A binder for this site on the kinetochore protein SPC25 from Bdelloidea has to cover a broad spread of aromatic and aliphatic side chains while accommodating the charged and polar groups beside them. All structures and outcomes here are computed predictions, untested by experiment.

Target: MDHKQLLQSYRDEINKLHSRLSQLEVNSVEQRASDEVRKWRQTFDTSSSRSMEQTLNQMEKQKQAEVNQLTNELRDSLNEFREHQFSRLAELDAFILKINPDDDLHFDYVKFQLDSIVNKINCLHTNITVQTVNRSKQRRLSTPLARNGLELTKVFEFKTPEVPPSFLQRLINFIRWLSSLGASYYNVYGN

Starting minibinder: SFDEPMDDMIEAFDEAGIDSDRLKQVKKLGKRLRKDDSPEVRRMLKDATKDLIEYLKEVVPMVMQ

Here is the predicted structure of the unmutated complex.
Amino acid sequence: MDHKQLLQSYRDEINKLHSRLSQLEVNSVEQRASDEVRKWRQTFDTSSSRSMEQTLNQMEKQKQAEVNQLTNELRDSLNEFREHQFSRLAELDAFILKINPDDDLHFDYVKFQLDSIVNKINCLHTNITVQTVNRSKQRRLSTPLARNGLELTKVFEFKTPEVPPSFLQRLINFIRWLSSLGASYYNVYGN
Amino acid sequence: SFDEPMDDMIEAFDEAGIDSDRLKQVKKLGKRLRKDDSPEVRRMLKDATKDLIEYLKEVVPMVMQ
């Protein structure tokens, strides 16, 4: 594939990802959570007295207010995620304008960054639209775990890789080494 | 040295079946920086290293289970 065709494909992907990011919504989660409140209320409709009716209406309003609060927090987290990914796409647009067509590393870098953004969007979309995955900690929509499930990079657990017992310690040591080296490595050169 | 710790972790990720492409990209950029220390390579390495660290932080909870 020649470099002109490859660059055009990258620009097309950036536009597609921009559209996907703009379309991310939490409306299906909000609707499902509100439906659960309504279902809870309906379990009492056949035997309620007038004084019980007033109590149940107050409890329903409190439950819906809790859904609204958690949904707003989710919406705010989604907006922050969206703006961050938009910033990354804008940086890639600028990088592509100045790309060195003879340097495969520049093309590999762009592809890698685009794939990273795609993966983050796919993971988030799955967690937003398919919250009933039974492996999730967030089985109850109004619980505090629903808030913890909104950390965008940590919301789902689809599979657990099988790793040697020492892998975690090696990984932690490596992250510490990399963070130390990264600061020294290019900060010294960065002036 | 930079290459040996990178190679060790790449091997560990490959053996575990965990995507090692970000590790390989940072290794490539590190080698490039030693040959061609330019602001452009520094920026690419900075960005790739940030992306790698974010990814590794996602891997930690995946393997803690």

The binder has 65 residues, so every higher number below belongs to the target. Binder helix 1 lies against target F167, L171, F174 and W177, helix 2 meets L105 and F112, and helix 3 spans both regions. Each variant is compared with the working design, the best so far, which is initially the starting sequence.

The F2->V + A12->D + V60->N + M62->G variant is predicted to bind about as well as the working design. The original residues touch target W177 and L181, F167, L171 and P161, respectively. The variant cannot be placed reliably, so contacts do not explain this tolerance, and it is not kept.

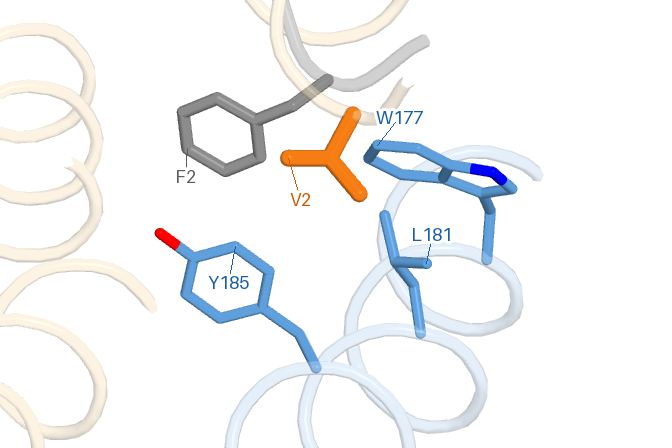
F2->V beside target W177, L181 and Y185, with the old side chain gray, the new one orange and target residues blue. Only one of the repeated predictions is pictured each time, with dashes for its possible hydrogen bonds; the text counts only contacts that most of the models share.

For R22->L + D37->N, computed binding is on par with that of the working design, which stays. Leucine rests on target F112 as arginine did, suggesting that this contact needs no charge. N37 grazes target N187, while binder D51 loses its hydrogen bond to S116.

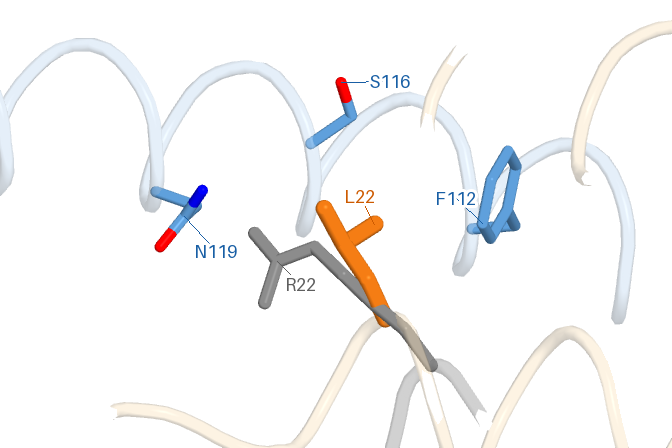
R22->L with target F112, S116 and N119.

For L45->Y, we'd expect binding to match the working design's. The side chain moves from target Y185 to V188, which also picks up binder F2, L33 and R34. These additions bring no evident benefit, and L45 stays.

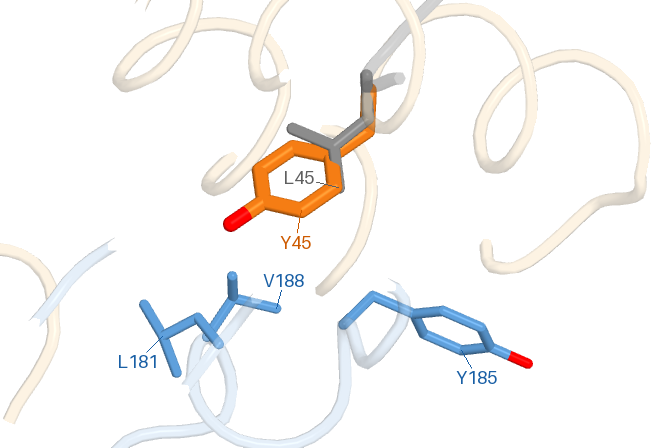
L45->Y with target L181, Y185 and V188.

With F13->Y, the modelled association seems to deteriorate. F13 sits against target F167 and L171, and the variant has no dependable pose. A hydroxyl may be costly in this nonpolar setting, and F13 is retained.

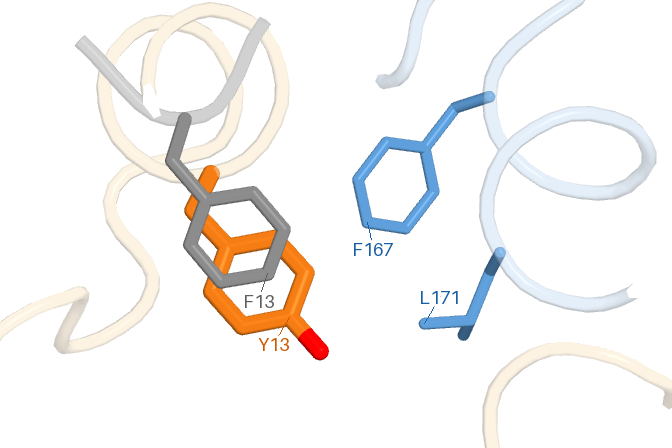
F13->Y with target F167 and L171.

If P5->K + D51->Q is engineered in, the target is predicted to find a far tighter partner. K5 keeps proline's contact with target W177. Position 51 trades a salt bridge to R88 and a hydrogen bond to S116 for a hydrogen bond to Q113, and binder L29 gains Y109. Both new residues generally suit helices better, which may help, but their effects cannot be separated. This becomes the working design.

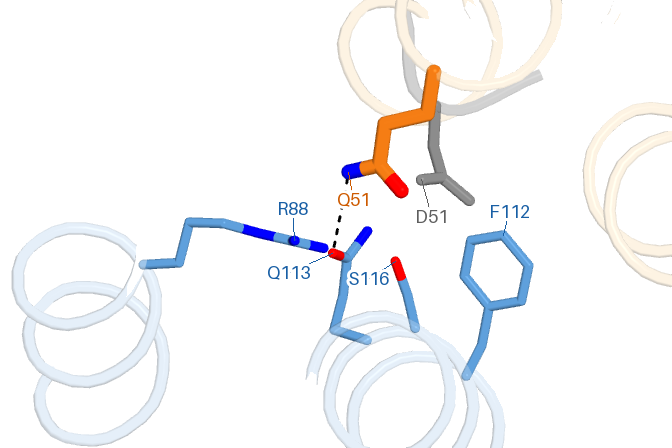
D51->Q with target R88, F112, Q113 and S116.

The prediction for A16->I is probably no real difference in affinity. Alanine only brushes target P161, E162 and V163. Isoleucine reaches F167, but binder I18 loses that ring, so one contact may simply replace another. A16 stays.

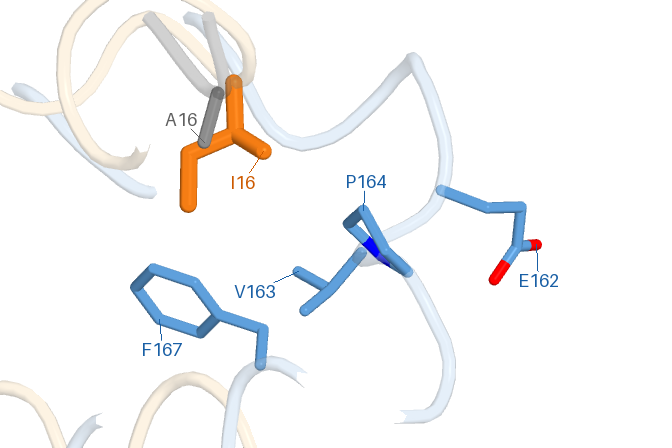
A16->I with target E162, V163, P164 and F167.

The R22->H variant is predicted to bind more avidly than the working design. Both side chains lie on target F112, and binder T49 gains a hydrogen bond to Y186. Since the earlier leucine variant was neutral, histidine's ring may offer something beyond removal of charge. H22 is carried forward.

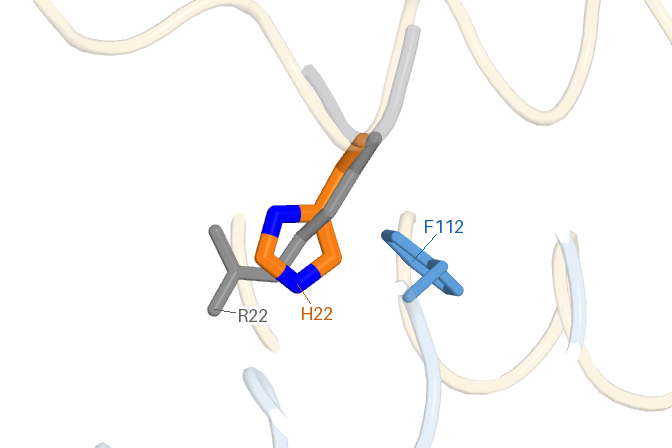
R22->H with target F112.

For Q25->M + R43->E, computed binding is stronger than that of the working design. Glutamine touches target F112, whereas methionine spreads across D108, Y109 and F112, plausibly because a flexible nonpolar chain fits these aromatics. Position 43 makes no lasting contact either way, although its charge reversal could contribute. Both mutations are kept.

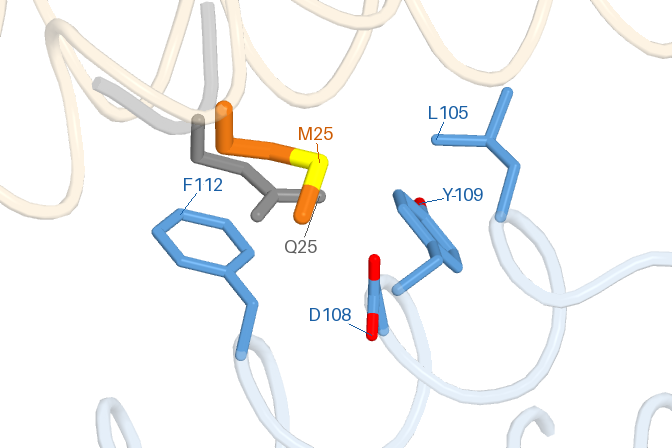
Q25->M with target L105, D108, Y109 and F112.

For K27->H + L45->F, we'd expect binding on par with the working design's. Position 27 stays off the interface, and position 45 gives up target Y185 for a glancing touch on L181. That leucine contact appears dispensable, but the variant is not adopted.

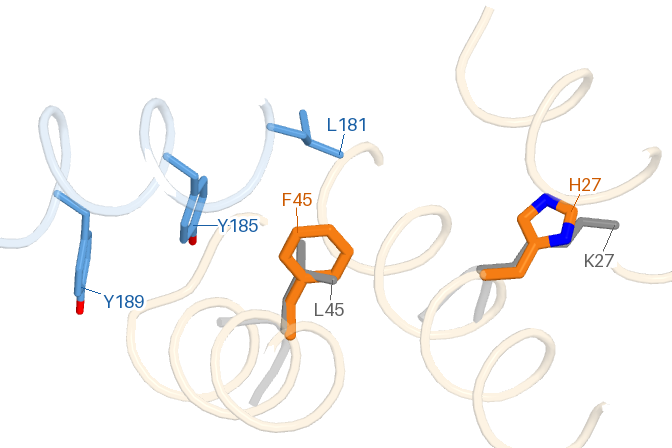
L45->F and K27->H with target L181, Y185 and Y189.

With L45->R + M62->G, the modelled association seems to hold. R45 leaves target Y185 and only skims Y189, while glycine loses methionine's packing against F158 and P161. The binder shifts, and new helix 1 contacts with F167, R170 and F174 may compensate. The working design is unchanged.

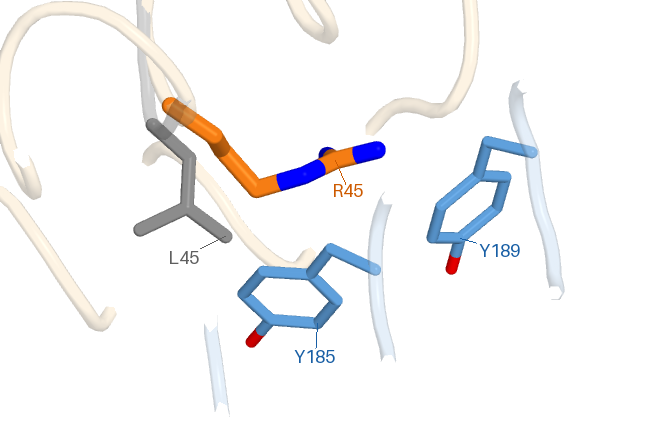
L45->R with target Y185 and Y189.

If E40->I + L45->F + L56->Q + M64->Q is introduced, the target is expected to find a tighter partner. E40 hardly reaches target F95 and H106, whereas I40 settles against both and K98. Q56 keeps L171 and I175 but loses F174, which binder L52 now covers. F45 and Q64 let go of Y185 and L168. Better nonpolar packing at position 40 is a plausible cause, though no variant isolates it. All four mutations enter the working design.

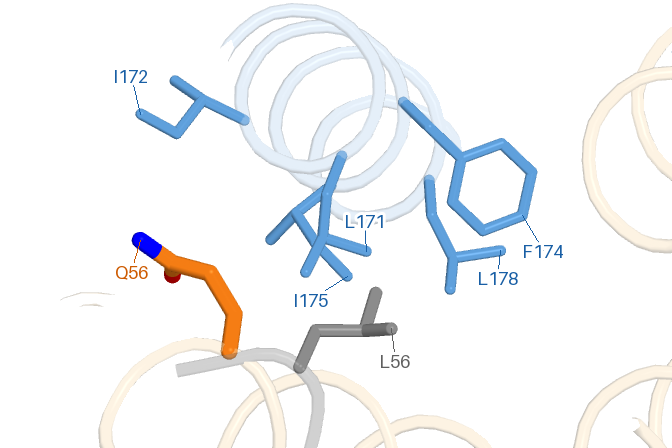
L56->Q with target L171, I172, F174, I175 and L178.

The prediction for S1->M + M25->H is a large loss in affinity. M1 makes fuller contact with target N191 than serine did. H25 keeps Y109 and F112 but loses D108, and binder L29 comes off Y109. A rigid, polar ring may fit here less well than methionine, although M1 could share the blame. Neither is kept.

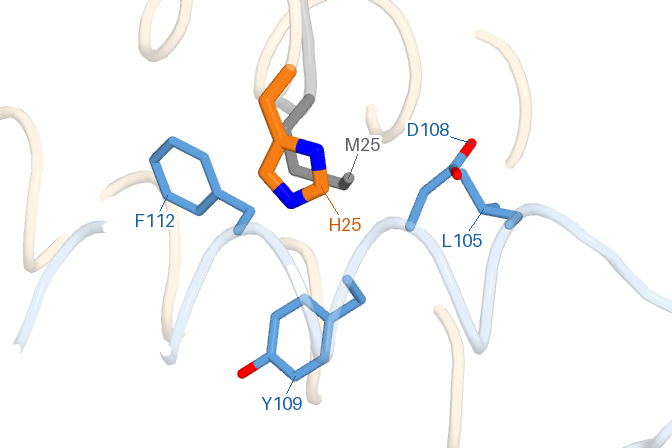
M25->H with target L105, D108, Y109 and F112.

The Q56->M variant is predicted to bind about as well as the working design. Methionine adds target F174 to L171 and I175, but binder L52 loses F174 and M9 loses L171. Gains and losses around this patch appear to cancel, and Q56 stays.

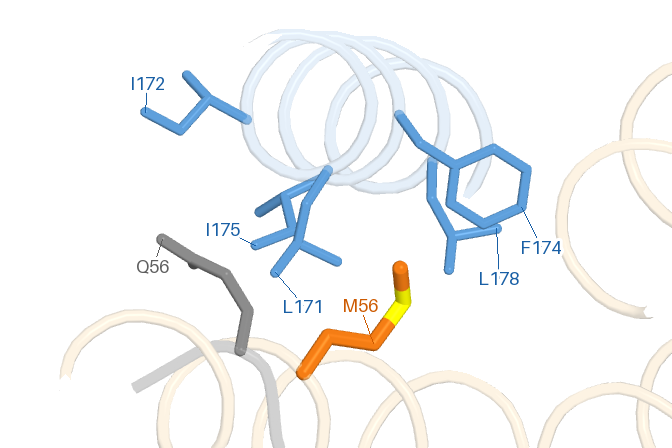
Q56->M with target L171, I172, F174, I175 and L178.

For K5->R + R32->K, computed binding is far weaker than that of the working design. Position 5 loses target W177, position 32 loses both its salt bridge to D103 and its packing on L105, and the binder shifts. Both mutations preserve charge, so side-chain reach and shape probably matter at one or both positions. The pair is dropped.

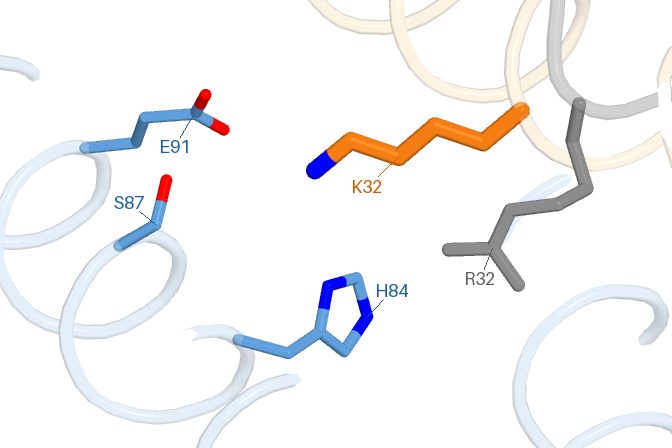
R32->K with target H84, S87 and E91, the old binder superimposed on the new pose.

For S1->Y, we'd expect binding to be weaker than the working design's. A faint contact with target N191 becomes a faint one with W177, and binder M44 loses H106. These changes do not clearly explain the decline. S1 stays.

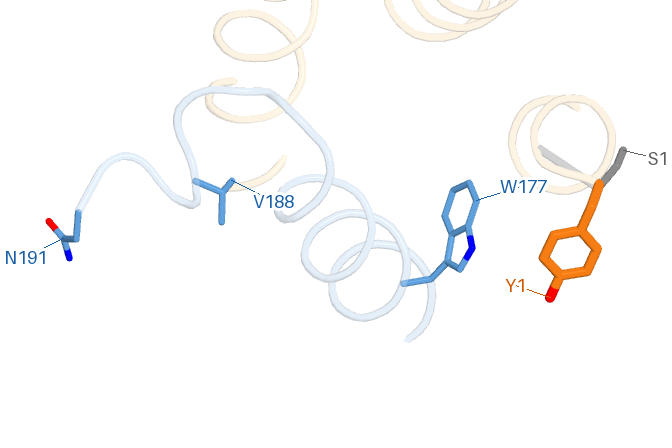
S1->Y with target W177, V188 and N191.

With A48->L + I53->V, the modelled association seems to deteriorate sharply. A48 lies just within reach of target F112, and I53 rests on I175. Leucine may crowd the first site or valine underfill the second, but without a trustworthy pose both ideas are conjecture. Neither mutation is retained.

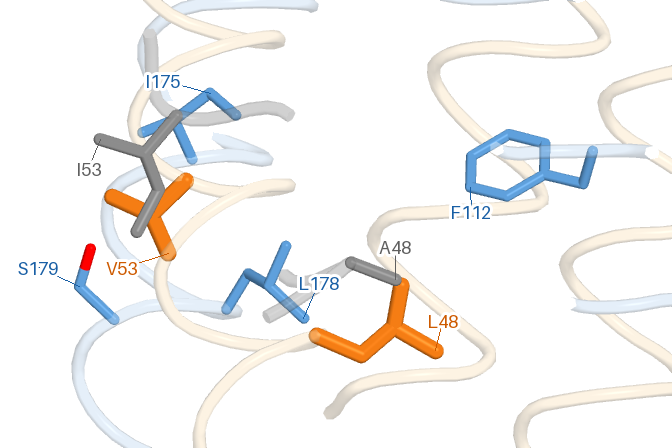
A48->L and I53->V with target F112, I175, L178 and S179, the variant superimposed on the earlier design's pose.

If K5->V + A12->F is built in, the target is predicted to find a looser partner. V5 adds target F174 to W177, and F12 adds R170 to F167. However, binder M9 loses L171 and I18 loses P161, suggesting that the new packing comes at its neighbors' expense. The variant is set aside.

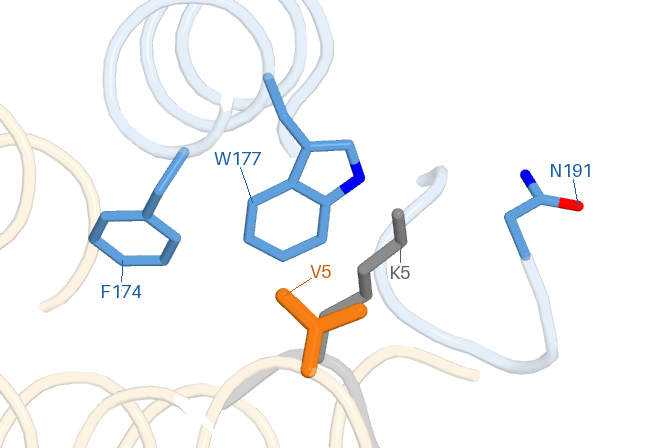
K5->V with target F174, W177 and N191.

The best design overall carries P5->K + R22->H + Q25->M + E40->I + R43->E + L45->F + D51->Q + L56->Q + M64->Q. It is predicted to bind far better than the starting design, with a confidently modelled interface.

Final sequence: SFDEKMDDMIEAFDEAGIDSDHLKMVKKLGKRLRKDDSPIVREMFKDATKQLIEYQKEVVPMVQQ

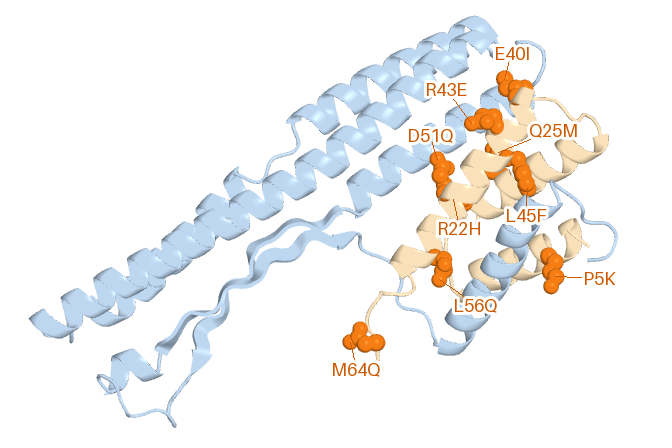
The final complex, with the target pale blue, the binder pale orange and side chains that differ from the start as orange spheres.

The predictions favor a binder that covers both hydrophobic regions of this target. Against F167, L171, F174, W177 and L178, that means nonpolar side chains such as binder F2, M6, M9, F13 and L52, with no hydroxyl added at position 13. Against F95, H106, Y109 and F112, the favored set is histidine at 22, methionine at 25 and isoleucine at 40. Binder K5 on W177, R32 paired with D103 and Q51 hydrogen-bonded to Q113 round out the interface, although most of these preferences rest on combined mutations.

Position 45 tolerates varied chemistry, and position 56 takes glutamine or methionine. The predictions argue for caution with bulk at positions 1, 12 and 48, histidine at 25, a shorter chain at 53, and exchanges of lysine and arginine at 5 and 32. Extra hydrophobic contact tends to bring no predicted gain when neighboring residues lose theirs.